Fitting a minibinder to acylphosphatase

An arginine sits at the start of a helix in acylphosphatase from Bacteroidota, just past a glycine-rich loop and next to a tyrosine. This patch is the target of a 94-residue, three-helix minibinder. Every structure and outcome described here is computed, and none has been measured.

Target sequence: MVRYLLIITGRVQGVGFRYGAYHQAISMGLNGYVRNLRDGSVEIEIEGEETSVERFILWVKTGPPHARVVSTVIEKLSPKYQDGFIIK

Starting binder: MKKLEKLEKILREALEEAVEQALKEYGISKDDKELKKVAKKIANKIFDKYKDKVIKEYKKIKDEEIIEDQLFDMVMYLTYKALDKEIEKELKKQ

Structure prediction before any mutation:
Amino acid sequence: MVRYLLIITGRVQGVGFRYGAYHQAISMGLNGYVRNLRDGSVEIEIEGEETSVERFILWVKTGPPHARVVSTVIEKLSPKYQDGFIIK
Amino acid sequence: MKKLEKLEKILREALEEAVEQALKEYGISKDDKELKKVAKKIANKIFDKYKDKVIKEYKKIKDEEIIEDQLFDMVMYLTYKALDKEIEKELKKQ
């Protein structure tokens, strides 16, 4: 069980990033949330099995079609055993 | 249902703008008027394909403050996944 906070910058709002992240997380059996921040970035907390979380982070670095990810800042957190993945 | 109709109009217009930008990124050599025509055609085709899903999600979202934002994000995701194929189909007619 691993948990990360991700801050994604670039052309990442208004491009379906949150809905894309939601579908990826559900398909990989991961928990957490995604939300837009006021500075134009996207914030994700992602928790689950280590290999699945690594695959999710790889997706995040590209994002949905027509997104332009400039950076992904990754911070490891302690697991909190969150149930489900939601869009905030 | 009056609120849903207003939201649909907003979403369709946003989609037209997104498709127009995508066509420009594809390097489509048309004047602005013709480009907007093609963008409108593609955007409406994609939106009509997903309209029932939009209605279903509209009924699920209880928070009026976030419903427009969340549906917009969903529509943009679904549109961008379909967009390359729909542009290719339209260009074959040209």

The arginine is R18 and the tyrosine is Y19. Binder helix 3 makes most of the starting contacts: its D69 and D73 form salt bridges with target R18, and its Y77 lies against target G16, Y19, G20 and P64. From helix 1, binder E25 pairs with target R11. All mutations are in the binder, and each variant is built on and compared with the current lead, the best design so far.

Variant 1. Binder E25 pairs with target R11, while M76 in helix 3 grazes target G14, V15 and G16. What do E25W and M76L do? Prediction: The modelled interface deteriorates, and the starting design stays. The variant has no reliable placement on the target. Losing the salt bridge may contribute, but the two mutations cannot be separated.

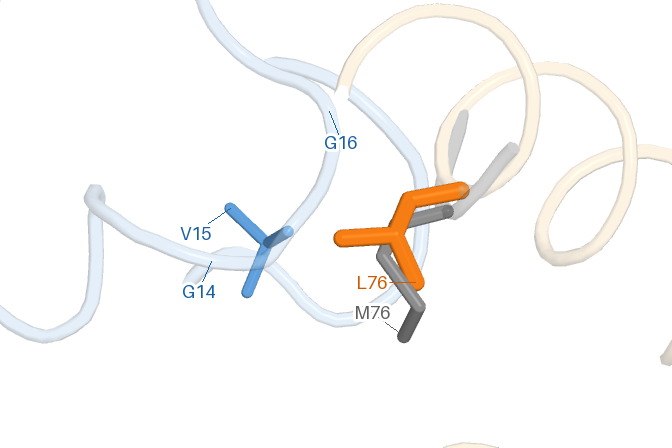
M76L beside target G14, V15 and G16, with the old side chain gray, the new one orange and target residues blue. In every panel, a dashed line is a polar contact in that particular model; the text counts only contacts that most of the models share.

Variant 2. In helix 1, A18 and A22 make no steady contact. In helix 3, Y80 rests on target V15 and H66, and D84 brushes H66. How do A18I, A22M, Y80A and D84N fare? Prediction: The modelled interface improves, and all four enter the current lead. M22 reaches target H66, while A80 nestles against P65 and H66 and hydrogen-bonds to H66 through its backbone. Binder D73 gains a bond to the target F17 backbone but loses its R18 salt bridge. A smaller residue at 80 may let the helix settle closer.

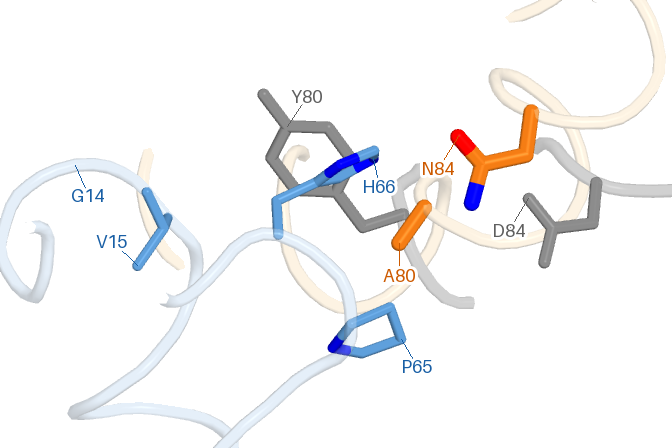
Y80A and D84N with target G14, V15, P65 and H66.

Variant 3. Binder D73 hydrogen-bonds to the target backbone from G16 to Y19. M74 and Y77 flank target Y19, with Y77 also covering G16, G20 and P64, and N84 skims target H66. What follows from D73T, M74V, Y77V and N84K? Prediction: The modelled interface deteriorates sharply, and the variant is dropped. No dependable pose emerges. Threonine lacks aspartate's charge, valine cannot cover what a tyrosine does, and three beta-branched residues may also strain the helix.

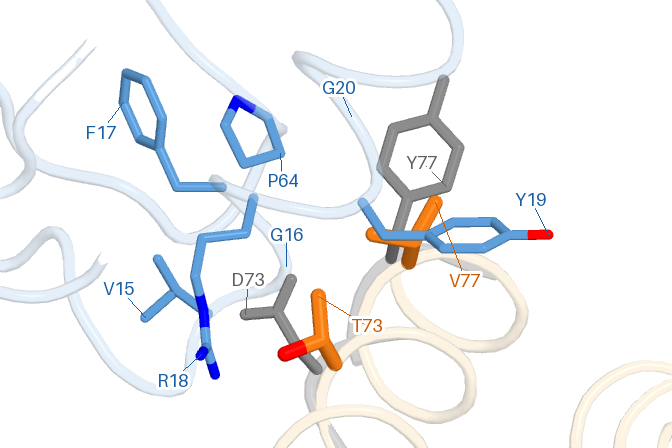
D73T and Y77V laid onto the earlier pose, with target V15 through G20 and P64.

Variant 4. Binder E25 pairs with target R11, A80 sits against target P65 and H66, and L83 lightly touches that histidine. What about E25K, A80V and L83Q? Prediction: A large deterioration of the modelled interface leaves the current lead in place. The binder's position becomes uncertain. Lysine could repel R11, and valine could crowd the close approach at 80.

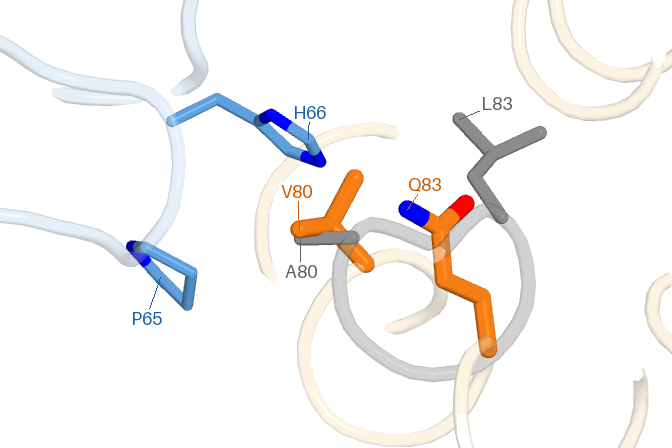
A80V and L83Q beside target P65 and H66.

Variant 5. Q21 in binder helix 1 has no steady partner on the target. Does Q21L make a difference? Prediction: The modelled interface is about the same, so the mutation is not kept. Leucine finds no partner either, although binder Y77 picks up a contact with target H23.

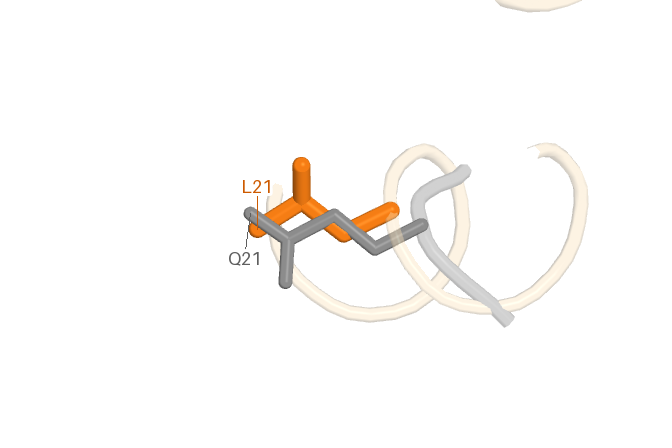
Q21L in close-up.

Variant 6. V38 in binder helix 2 also lacks a lasting target contact. What does the extra carbon of V38I do? Prediction: Little changes in the modelled interface, and V38 stays. Isoleucine does not engage the target, and binder Y77 again meets target H23 without evident benefit.

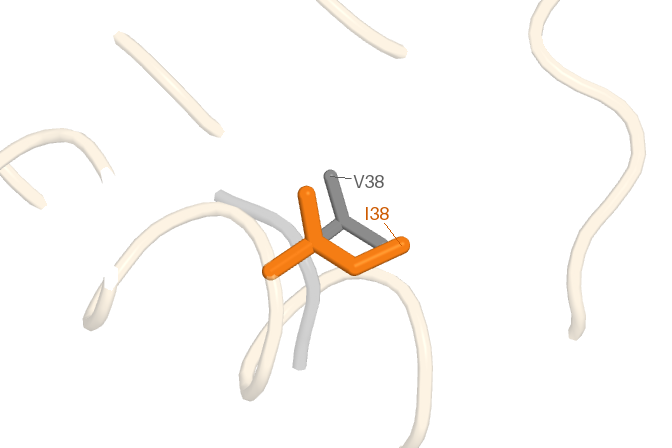
V38I in close-up.

Variant 7. Binder E25 and D69 pair with target R11 and R18 respectively, M74 leans on target Y19, and A80 meets target P65 and H66. What happens with E25K, D69K, M74R and A80L? Prediction: The modelled interface deteriorates severely, and none is kept. There is no trustworthy pose to inspect, but adding three positive charges near an arginine-rich surface probably causes repulsion. Leucine may also fit poorly at 80.

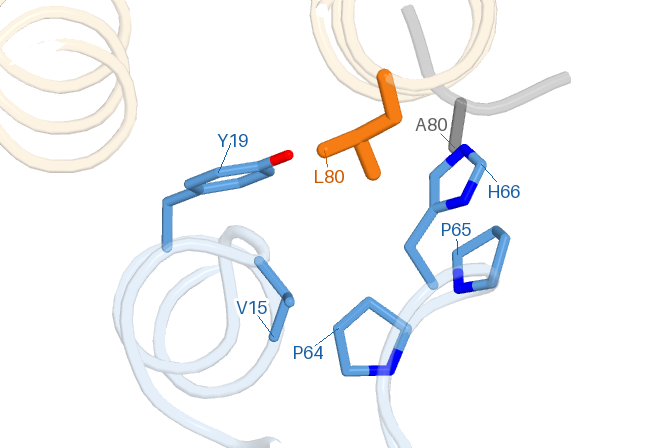
A80L with target V15, Y19, P64, P65 and H66.

Variant 8. Binder E25 bridges to target R11, E57 in helix 2 grazes target Y19, and F72 in helix 3 grazes target G14. Where do E25V, E57M and F72K lead? Prediction: The modelled interface deteriorates, so the current lead stands. The variant cannot be placed with confidence. Once again the acid at 25 is gone, though the lysine introduced near the target loop could also be responsible.

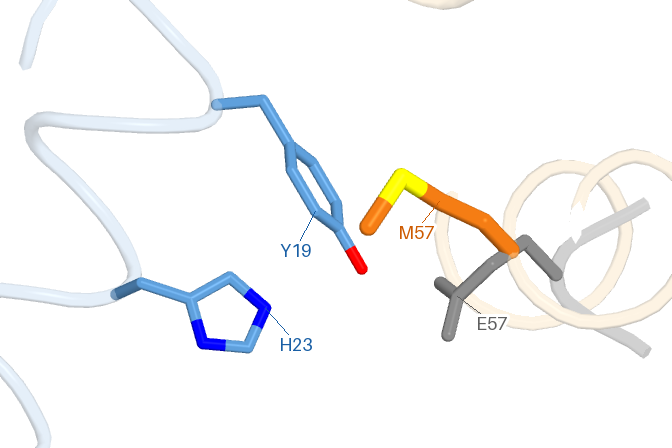
E57M laid onto the earlier pose, with target Y19 and H23.

Variant 9. Binder D63 lies in the loop between helices 2 and 3, without steady target contact. What comes of D63P? Prediction: This mutation improves the modelled interface and is carried forward. The proline makes no steady contact itself, but binder L78 now meets target Y19, while A80 loses its backbone bond to target H66. Proline restricts the backbone, so it may stiffen the loop and adjust how helix 3 lies.

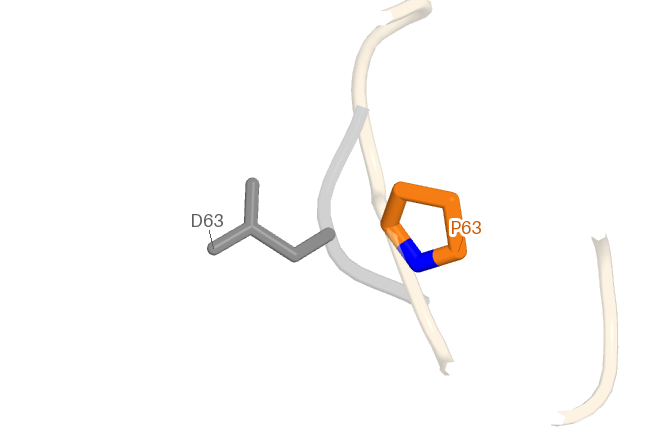
D63P, with the old binder laid onto the new pose.

Variant 10. E17 in binder helix 1 has no target partner, and E57 now hydrogen-bonds to target Y19. How do E17K and E57D compare? Prediction: The modelled interface improves, and both join the current lead. The shorter D57 keeps the bond, K17 stays out of contact, and binder I61 gains packing against target I87. These contacts do not reveal which mutation helps.

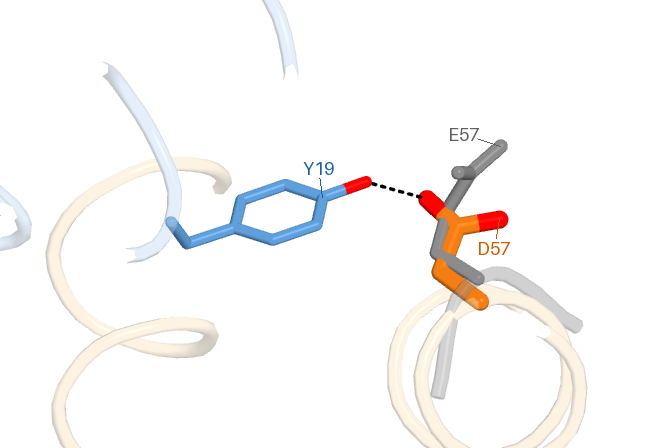
E57D beside target Y19.

Variant 11. Binder Q21 and Y58, in helices 1 and 2, make no steady contact. E25 now only brushes target R11, and M74 rests on target Y19. What do Q21L, E25D, Y58F and M74A bring? Prediction: Together they improve the modelled interface, and all are kept. D25 forms salt bridges with target R11 and R68, L21 lies against R11, and A74 still touches Y19. Binder I18, Q70 and K81 gain contacts with target H66, I87 and P65 respectively, while binder D57 loses its bond to Y19 and I61 leaves target Y19 and Y22. The shorter acid may suit the arginine pair. Q21L alone made little difference, so any benefit from it probably depends on its surroundings.

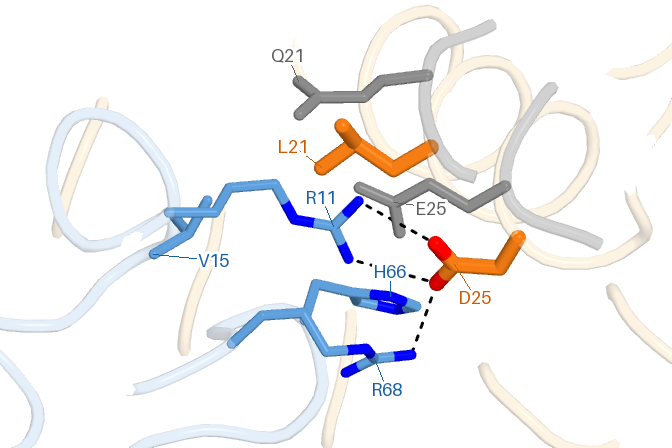
E25D and Q21L with target R11, V15, H66 and R68, the old binder laid onto the new pose.

Variant 12. L11 in binder helix 1 makes no regular contact with the target. Does its isomer, through L11I, behave differently? Prediction: The modelled interface deteriorates, and leucine stays. I11 has no target contact either, but binder N84 loses its packing against target H66. Branching closer to the backbone may disturb the binder's own helices.

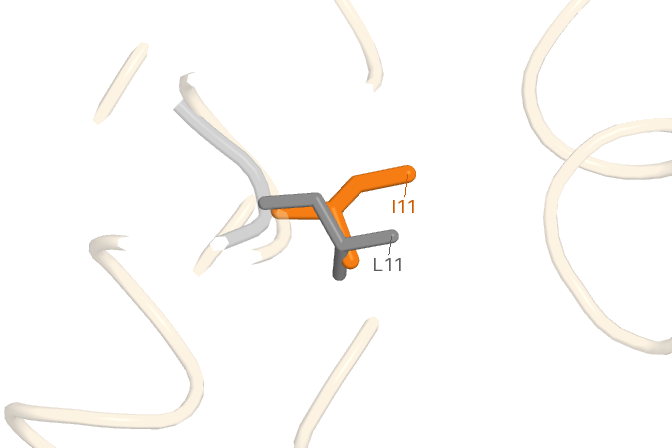
L11I in close-up.

Variant 13. Binder L4 in helix 1 and I66 in the loop have no steady target contact, while loop residue K62 skims target Y22. What is the effect of L4E, K62A and I66L? Prediction: The modelled interface improves, making this the current lead. A62 lets go of Y22, L66 brushes target I87, and binder Q70 gains a hydrogen bond to the target K88 backbone. The altered loop may seat the start of helix 3 better, though no mutation is tested alone.

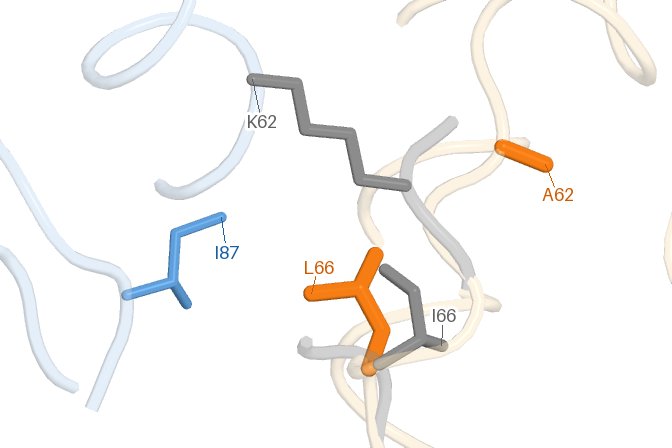
K62A and I66L near target I87, the old binder laid onto the new pose.

Variant 14. Binder L66 and F72 make only glancing contacts, with target I87 and G14 respectively. What if they change through L66R and F72L? Prediction: The modelled interface deteriorates markedly, and both are discarded. No convincing pose remains. Arginine may be unwelcome beside the nonpolar I87, or the ring at 72 may matter more than its light contact suggests.

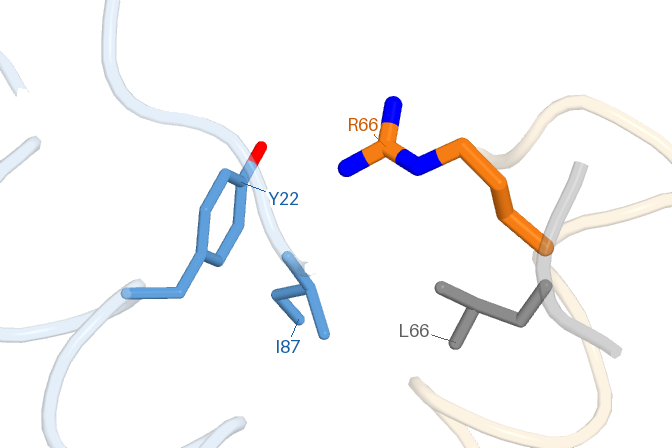
L66R laid onto the earlier pose, with target Y22 and I87.

Variant 15. Neither K6 in binder helix 1 nor N44 in helix 2 holds a target contact. What do K6L and N44D change? Prediction: The modelled interface holds roughly level, and neither is adopted. Both positions stay out of contact, although binder P63 now touches target Y22.

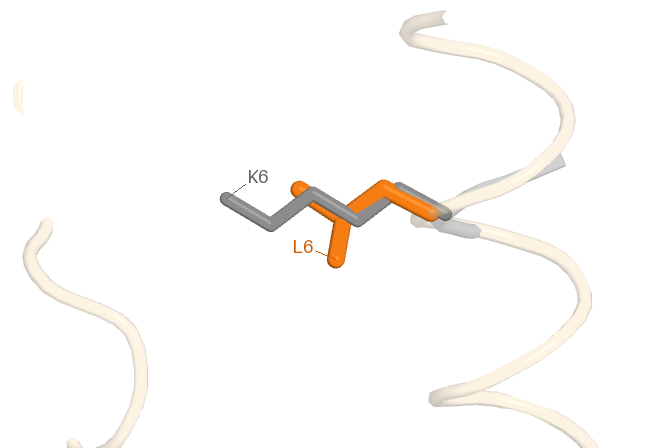
K6L in close-up.

Variant 16. Binder D25 pairs with target R11 and R68, and Y77 spans target G16, Y19, G20, H23 and P64. Binder L78 and A80 touch target Y19 and P65 respectively. How do D25W, Y77T, L78V and A80Y turn out? Prediction: A steep deterioration of the modelled interface rules them out. With no reliable pose, the cause is uncertain, but losing both the acid and the broad ring at 77 is probably costly. Tyrosine at 80 was accommodated in the starting design, so it need not be the culprit.

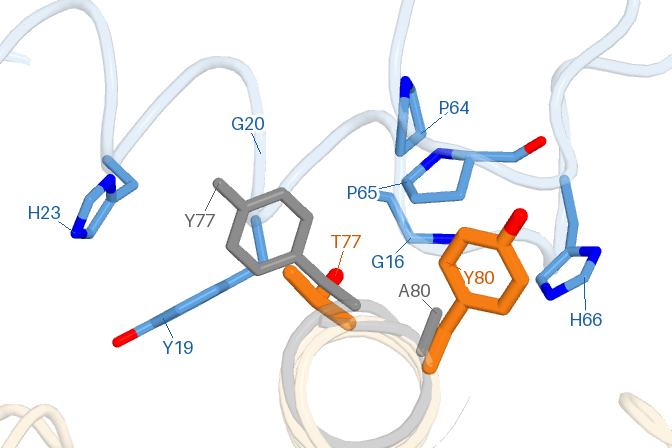
Y77T and A80Y laid onto the earlier pose, with target G16, Y19, G20, H23 and P64 through H66.

Variant 17. Binder I18 touches target H66, D73 bonds to the target backbone from G16 to Y19, and Y77 covers the neighboring patch from G16 to H23. What about the conservative set I18V, D73E and Y77F? Prediction: The modelled interface deteriorates greatly, and the current lead is unchanged. V18 still touches H66. E73 gains a salt bridge with target R18 but keeps backbone bonds only to F17 and R18, and F77 loses G16 and H23. Binder D69 and Q70 also lose hydrogen bonds, to target R18 and K88. Glutamate may be too long to nest against the backbone, and the missing tyrosine hydroxyl may add to the cost.

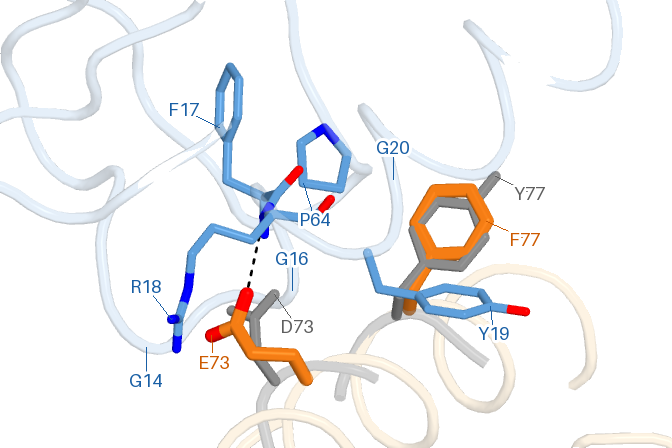
D73E and Y77F with target G14, G16 through G20 and P64.

Variant 18. Binder L11 still has no steady target contact. How does L11I fare now that the current lead carries E4, A62 and L66? Prediction: Again the modelled interface deteriorates, and L11 is retained. The contacts offer no explanation, but the repeat suggests that the binder's fold prefers leucine here.

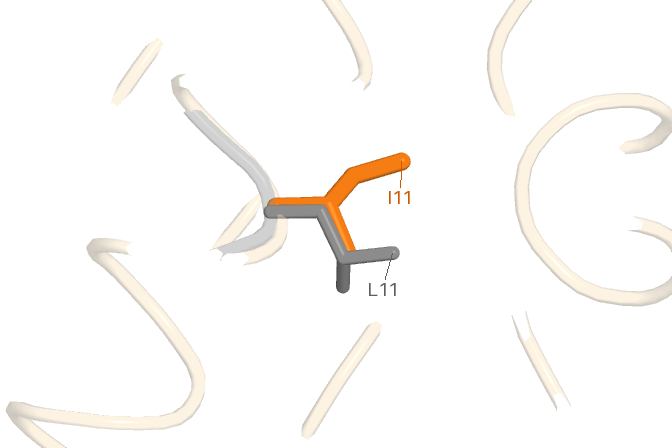
A close view of L11I.

The best design overall is variant 13, whose modelled interface is confidently placed and much improved over the start. It carries L4E, E17K, A18I, Q21L, A22M, E25D, E57D, Y58F, K62A, D63P, I66L, M74A, Y80A and D84N.

Final binder: MKKEEKLEKILREALEKIVELMLKDYGISKDDKELKKVAKKIANKIFDKYKDKVIKDFKKIAPEELIEDQLFDAVMYLTAKALNKEIEKELKKQ

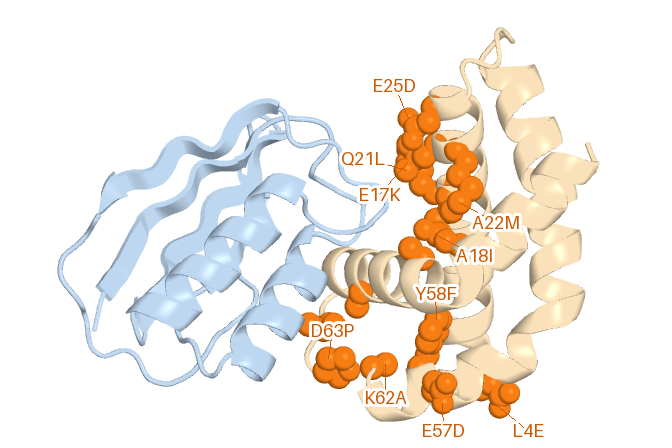
The whole final complex, with the target pale blue, the binder pale orange and side chains that differ from the start as orange spheres.

What does this target want from a binder? The predictions favor acids facing its arginines and the start of its helix. Binder D73 bonds to the target backbone from G16 to Y19, where exposed amide groups would suit a carboxylate. D69 pairs with target R18, and D25 with target R11 and R68.

Around these charges, they favor a tyrosine at binder position 77, alanines at 74 and 80, and nonpolar I61 and L78 against target Y19. Binder I18, M22 and N84 gather around target H66, L21 and M76 cover target R11 and V15, and Q70 reaches target I87 and K88. Away from the contacts, they prefer proline at 63 and leucine at 11.

The predictions disfavor variants that remove the acid at 25, bring positive charges to the interface, enlarge A80, or replace F72, D73 or Y77. Those mutations all came in combinations, so each warning is an inference about its share of the effect.